# Tuning a nanobody against a Falkowbacteria endonuclease

The target is an endonuclease from Candidatus Falkowbacteria, or possibly one domain of it. The site pairs a helical surface near the N-terminus, rich in leucines and charged residues, with two strands and their connecting loop near the C-terminus.

Target sequence: MTERQNLGQRGEMLAKKYLQKNNYKIIATNYRIKRQEIDIIAKYKAKIIFVEVKTRVISVASQEENPLTARQTNNLKLAALSYCHENKISLETVQLDLIIILADTKKNLAELKHYRDIF

Starting nanobody: QVQLQESGGGLVQPGGSLTLSCAASGYTGFPFAMGWFRQAPGKENEGVAAIDLIDGSTTYADSVKGRFTISRDNAKDTVYLRMNSLKPEDTAIYYCASTGRNSLSRSDWTYWGQGTQVTVSS

The two are predicted to dock like this:
């Protein structure tokens, strides 16, 4: 497993733990549908939450707050639509979230930012 | 400010058991790992056990493998060291460490507790 793959997997594990601690019910992780992948699908207050997780290293000035391209955003929307179609879920109950994990490998800790309903 | 509070030390007979706990507080984020170190009189500080707080993987010193178990409570910010089959050689001050990696190297760890004494004697 490469360092980047390991970092991403650890970030997704942390995001899952964060959501569970905040009373989200995890429905699926790394859910594949067609040619797309949804990092986390969760339920919260009668909504189905599709969560994208991005992990960044805090080591250089290149740290950015908005990590998603328009293509990545569209791919998440398409995956969410496909999931809703297959599971007969109303789009009115859907929410798309972003979780950013900021890993500080020198201090050996991570910070987490959760952006709700931003797509 | 990060604070580590050890508890559970004490006097125990050879062959006995103790469980140490370390309560952590004051983080502004999520530490990657926690661990236990010990220092016996006249000896250097040595790593005992470490656990990755994200994936749960563990590392143990050869001298304690099969006897000691490091674990954490998923619902609490607390790490435990269950010590079984204790020997006089396990007598030491045991220190909790945090904000490190799954490693028994002292230099990989940032925060340290005050220590708790474990004495194994007849």

Numbering runs sequentially along each chain, with no antibody scheme. All structures and binding effects here come from computation rather than measurement.

The nanobody initially uses all three binding loops. In CDR1, F30 and F32 form backbone hydrogen bonds with target A110 and N108, respectively. In CDR2, D52 makes a salt bridge with target R10, and in CDR3, T99 rests against target N108 and L109. Each mutant is built from and compared with the working design, the best so far.

## 1. Positions 32 and 99

Problem: What happens with F to I at position 32 and T to V at position 99?

Solution: The mutant ranks far lower. F32 lay against target D104, N108, L109 and A110, partly sharing that patch with T99. With the ring and hydroxyl gone, no reliable pose emerges, and neither mutation can be blamed alone.

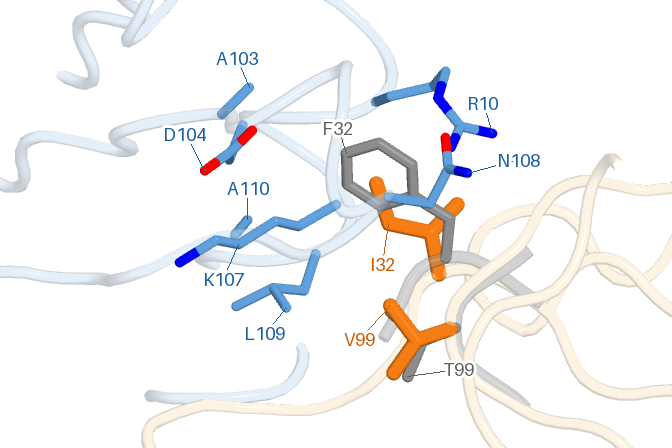
Mutations to I32 and V99 overlaid on the earlier pose near target N108 and L109, with old side chains gray, new ones orange and target residues blue. The close-ups each come from a single predicted structure, whose polar contacts are dashed; only those that persist from model to model count as bonds in the text.

## 2. Positions 30 and 54

Problem: How do F to Y at position 30 and I to V at position 54 fare?

Solution: They rank about level, so the working design stays. Y30 keeps the contact with target L14 and the backbone bond, and also reaches target L112. In CDR2, the smaller V54 still meets target R10 and M13.

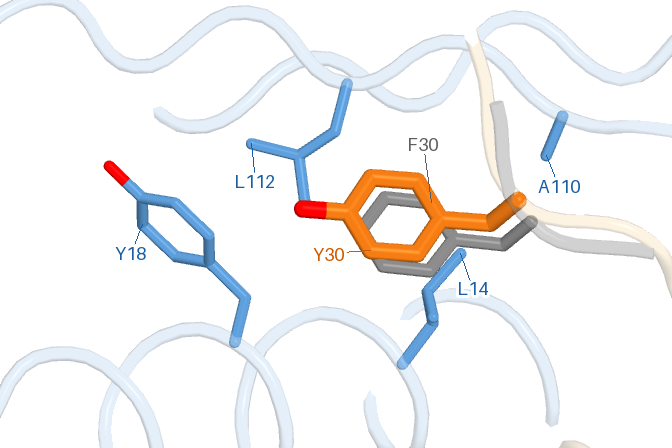
F to Y at position 30, beside target L14, A110 and L112.

## 3. Positions 30 and 32

Problem: What about F to I at position 30 with F to L at position 32?

Solution: This pair scores far below the working design. Both replacements are hydrophobic, but the rings that met target L14 and the strands are gone, and the nanobody cannot be placed with confidence.

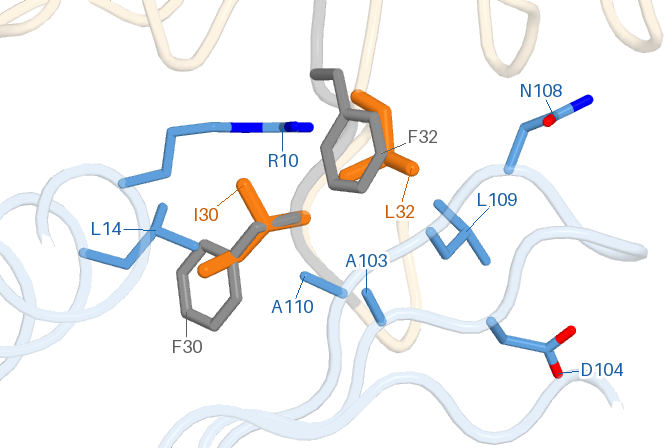
Mutations to I30 and L32, near target L14, N108 and A110.

## 4. Positions 29 and 110

Problem: What follows from G to T at position 29 and T to N at position 110?

Solution: The mutant ranks higher and becomes the working design. G29 only grazed the target, whereas T29 packs against its strand residues L109 and E111. Nanobody position 110, in CDR3, goes from no steady contact to brushing target K107.

The pose also shifts. D52 loses its salt bridge, G26 gains a backbone hydrogen bond to target K17, and Y27 settles against target K17 and Y18. F30 now lies among target L7, R10, G11, L14 and A110. Threonine's added surface may drive this, though neither mutation is tested alone.

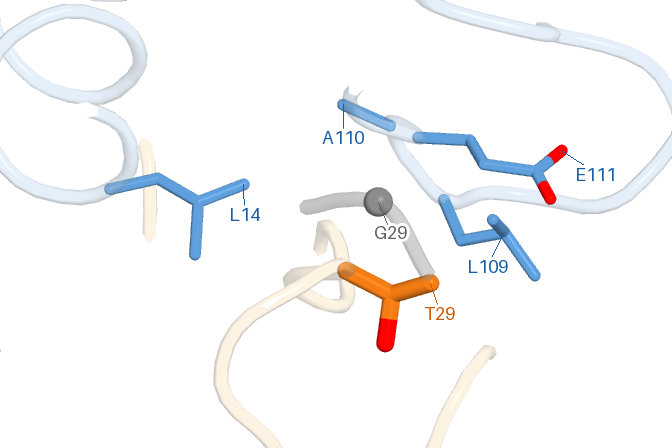
G to T at position 29 near target L109 and E111, with the old binder overlaid on the new pose.

## 5. Positions 30 and 99

Problem: Where do F to I at position 30 and T to G at position 99 land?

Solution: They score far below the working design. One removes a ring spanning the target's helix and strand, the other a side chain against target N108 and L109. The resulting pose is too uncertain to interpret.

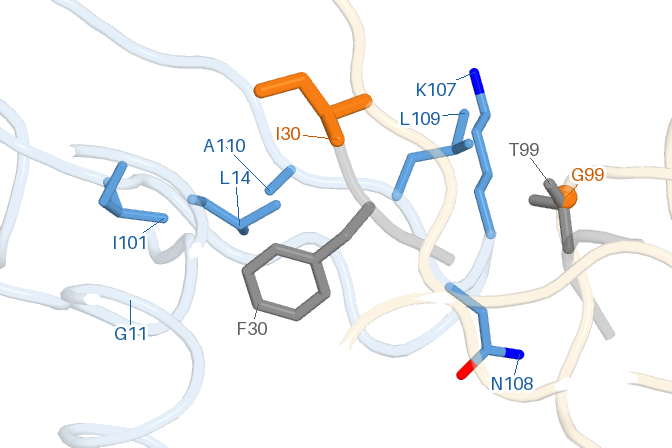
Mutations to I30 and G99, near target L14, N108 and L109.

## 6. Positions 30 and 32

Problem: What comes of F to L at position 30 and F to I at position 32?

Solution: The design ranks far lower, without a dependable pose. The two rings had covered much of the site, with F32 now reaching target A103 and T105 too. Smaller, branched side chains may fill that space poorly.

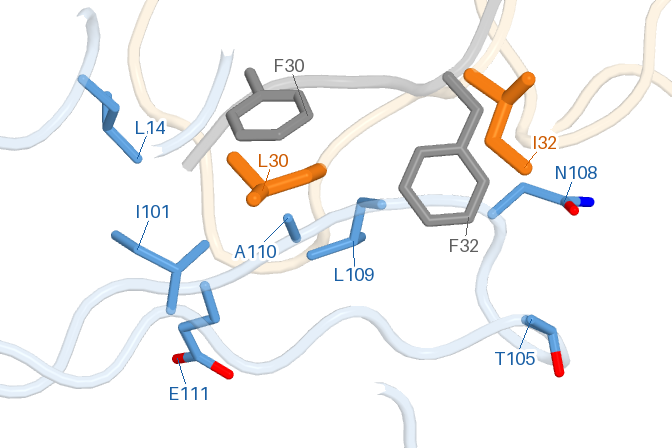
Mutations to L30 and I32 overlaid on the earlier pose, near target L14, I101 and N108.

## 7. Position 26

Problem: What does G to Y at position 26 do?

Solution: It ranks far lower. This CDR1 residue's backbone hydrogen bond moves from target K17 to K21. Its neighbor Y27 gains a hydrogen bond to target N22 but stops packing on both lysines, and target L7 passes from F30 to F32. The added bulk seems to disturb the loop's seating.

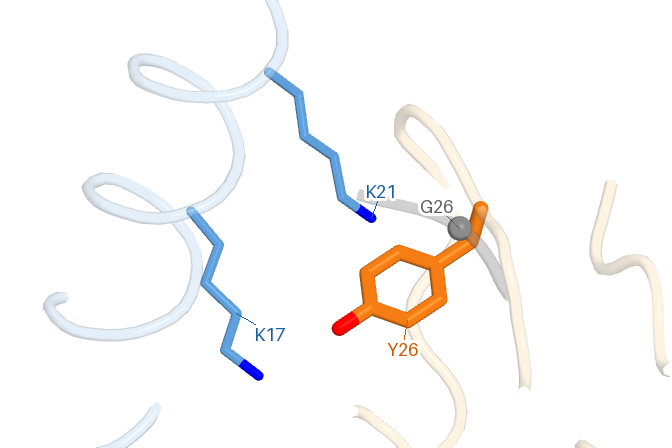
G to Y at position 26, beside target K17 and K21.

## 8. Positions 29 and 30

Problem: How do T to S at position 29 and F to I at position 30 compare?

Solution: The mutant scores far below the working design. S29 keeps target L109 but loses E111. I30 retains the backbone bond, yet its packing shrinks to target L14.

The pose shifts, pulling G26 and Y27 off target K17 and Y27 off Y18. Salt bridges form from D52 and D55 to target R10 and from D77 to target K21, but apparently cannot compensate.

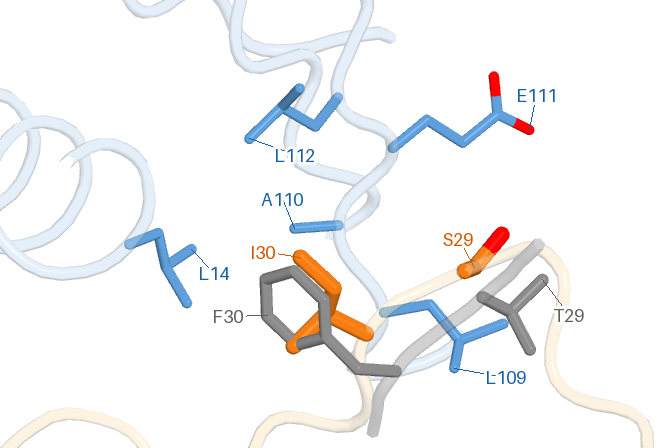
Mutations to S29 and I30 near target L14, L109 and E111, with the old binder overlaid on the new pose.

## 9. Positions 30 and 32

Problem: What if F to Y at position 30 accompanies F to S at position 32?

Solution: The pair ranks far lower and yields no trustworthy pose. Small, polar serine is the likelier cause, since it can hardly cover the strands as F32 did. However, Y30 was tolerated before the pose shifted and might fit differently now.

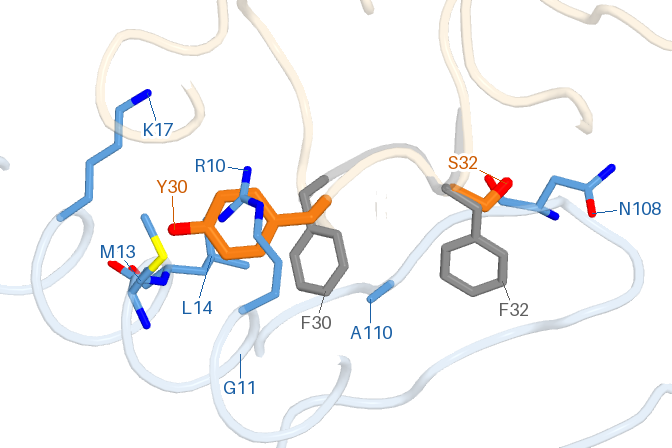
Mutations to Y30 and S32 overlaid on the earlier pose, near target R10, L14 and N108.

## 10. Positions 30 and 32

Problem: With T29 and N110 in the nanobody, how do F to I at position 30 and F to L at position 32 fare?

Solution: As in mutant 3, they rank far lower. The rings' broad contacts give way to an uncertain placement, so the newer background offers no rescue.

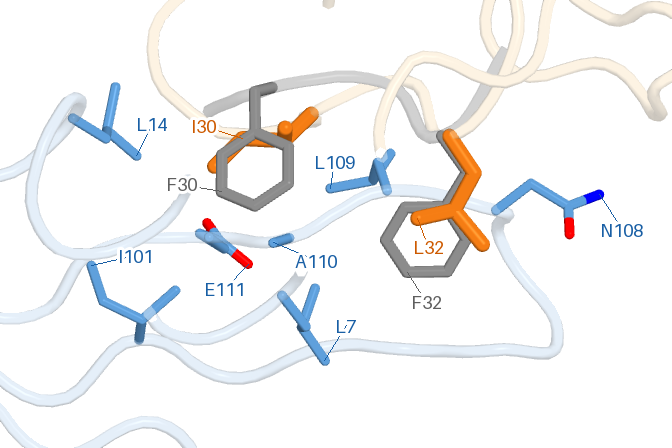
Mutations to I30 and L32 overlaid on the earlier pose, near target L7, L14 and A110.

## 11. Position 100

Problem: What is the effect of G to N at position 100?

Solution: The mutant scores far below the working design and cannot be positioned reliably. G100, in CDR3, only skimmed target N108, so lost packing explains little. The loop may need glycine's small size or backbone freedom.

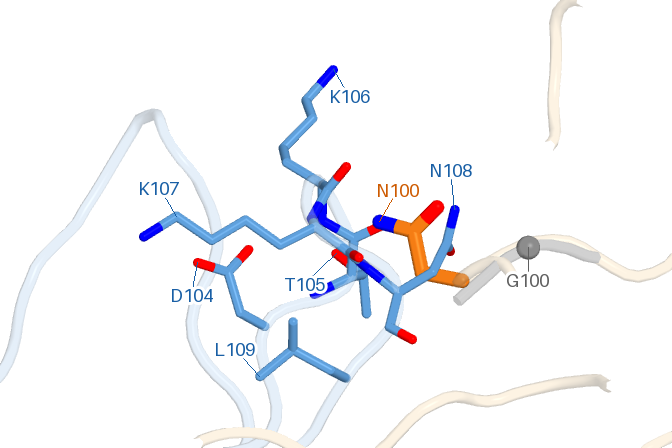
G to N at position 100 overlaid on the earlier pose, near target K107 and N108.

## 12. Positions 32 and 100

Problem: What about F to A at position 32 with G to T at position 100?

Solution: Together they rank far lower, leaving the pose unresolved. Alanine removes the ring lying on the target's strands, while threonine adds a branch near target N108. Either could be responsible.

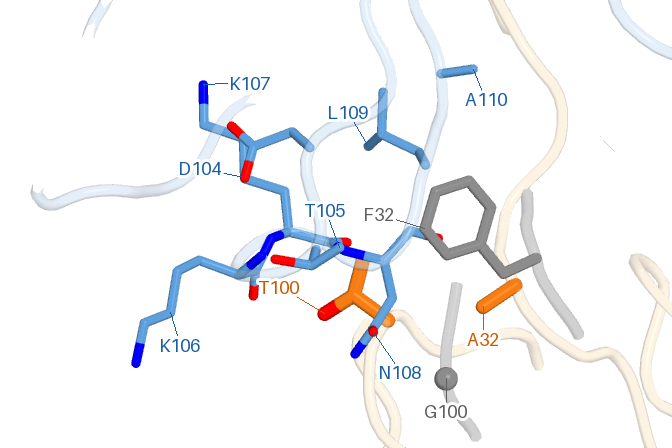
Mutations to A32 and T100 overlaid on the earlier pose, near target D104, K107 and N108.

## 13. Position 27

Problem: Where does Y to F at position 27 land?

Solution: It scores far below the working design. Y27 lay against target K17, Y18 and K21, but F27 keeps only K21, and G26 loses its bond to target K17. The hydroxyl may help orient the ring, although the contacts don't show how.

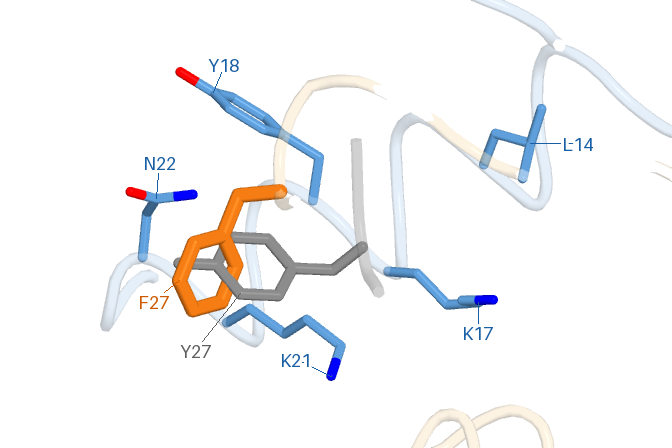
Y to F at position 27, beside target K17, Y18 and K21.

## 14. Positions 30 and 31

Problem: What follows from F to L at position 30 and P to V at position 31?

Solution: This mutant ranks far lower, with no convincing placement. P31 made only glancing contact with target N108 and L109, but proline may brace CDR1. Its loss cannot be separated from that of the well-packed F30 ring.

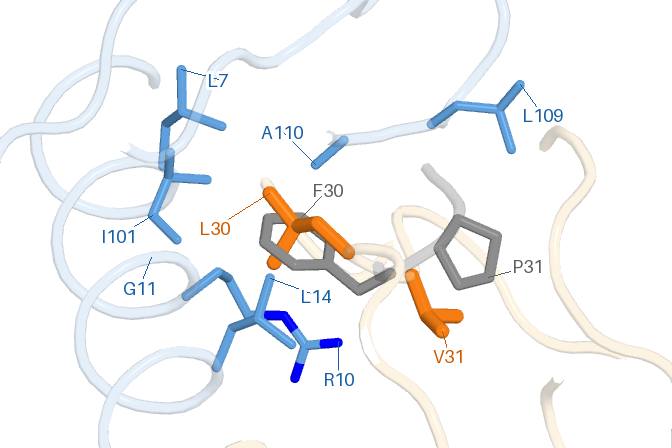
Mutations to L30 and V31, near target R10, L14 and L109.

## 15. Position 99

Problem: What does T to G at position 99 do alone?

Solution: It ranks lower. T99 packed against target N108 and L109, whereas G99 merely brushes target K107 and N108. Having no side chain here may leave CDR3 too flexible. The steeper drop in mutant 5 suggests that I30 carried its own cost.

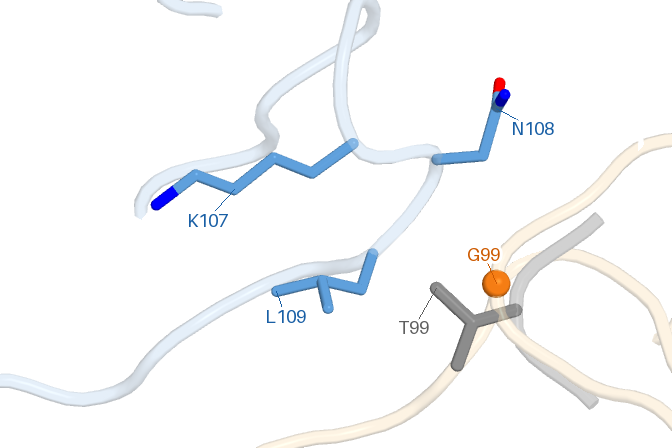
T to G at position 99, beside target K107, N108 and L109.

## 16. Position 99

Problem: How does T to A at position 99 compare?

Solution: It scores above the working design and replaces it. A99 touches target K107, N108 and L109 only lightly, and T29 stops packing on target L109, so contacts don't explain the gain. Perhaps alanine takes less room than threonine while restraining the backbone more than glycine.

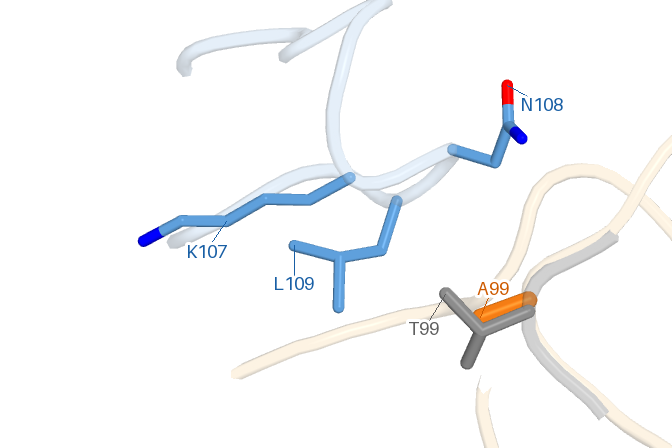
T to A at position 99, beside target K107, N108 and L109.

## 17. Positions 32 and 111

Problem: What happens with F to L at position 32 and Y to L at position 111?

Solution: The mutant ranks higher, and both mutations are kept. L32 gives up target D104 and T105 but retains A103, N108, L109, A110 and the backbone bond. Nanobody position 111, in CDR3, loses its faint contact with target L109.

Elsewhere, T29 regains target L109, the P31 backbone hydrogen-bonds to target R10, and A33 meets target N108. Y27 leaves target Y18, and I54 leaves target N6 and L7. CDR1 may sit more snugly, though neither mutation can take sole credit. Leucine's earlier poor results at position 32 both came alongside I30.

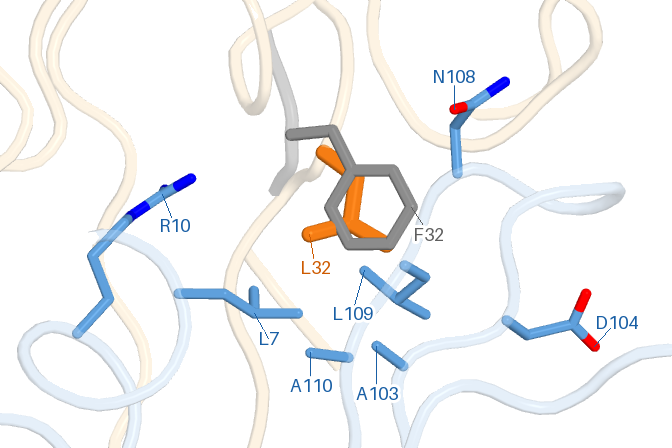
F to L at position 32, near target R10, A103 and N108.

## The final design

Mutant 17 is the overall best, ranking far higher than the start with a confidently predicted interface. Its new residues are T29, L32, A99, N110 and L111.

Final sequence: QVQLQESGGGLVQPGGSLTLSCAASGYTTFPLAMGWFRQAPGKENEGVAAIDLIDGSTTYADSVKGRFTISRDNAKDTVYLRMNSLKPEDTAIYYCASAGRNSLSRSDWNLWGQGTQVTVSS

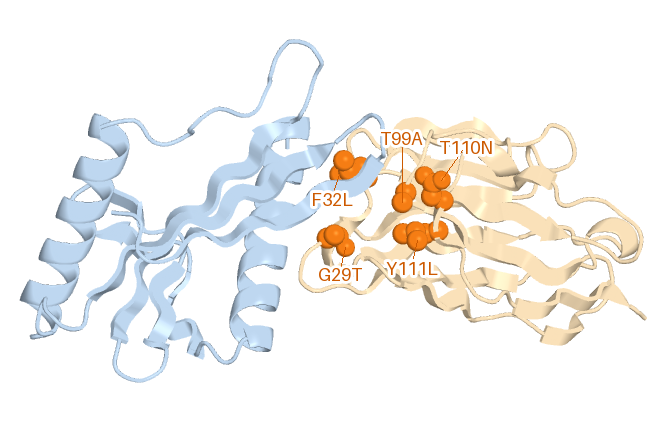
The final complex, with the target pale blue, the binder pale orange and side chains that differ from the start as orange spheres.

## What this target wants

The predictions favor an interface carried by CDR1, with the backbones of nanobody T28, F30 and L32 hydrogen-bonded to those of target L112, A110 and N108, respectively. They favor an aromatic ring at position 30, between the target's helix and its strand residues I101 and A110. Around it, they prefer tyrosine at 27 against the helix lysines, threonine at 29 against the strand, and a sizable hydrophobic residue at 32, where leucine can serve.

In CDR3, small residues are preferred: alanine at 99 and glycine at 100, whose backbone ends up bonded to target K107 and N108. Framework D77 adds salt bridges to target R10 and K17, though its contribution is untested.

For predicted binding, avoid aliphatic replacements for F30, added bulk at G26 or G100, removal of the Y27 hydroxyl, glycine at 99, and trading CDR1 packing for salt bridges.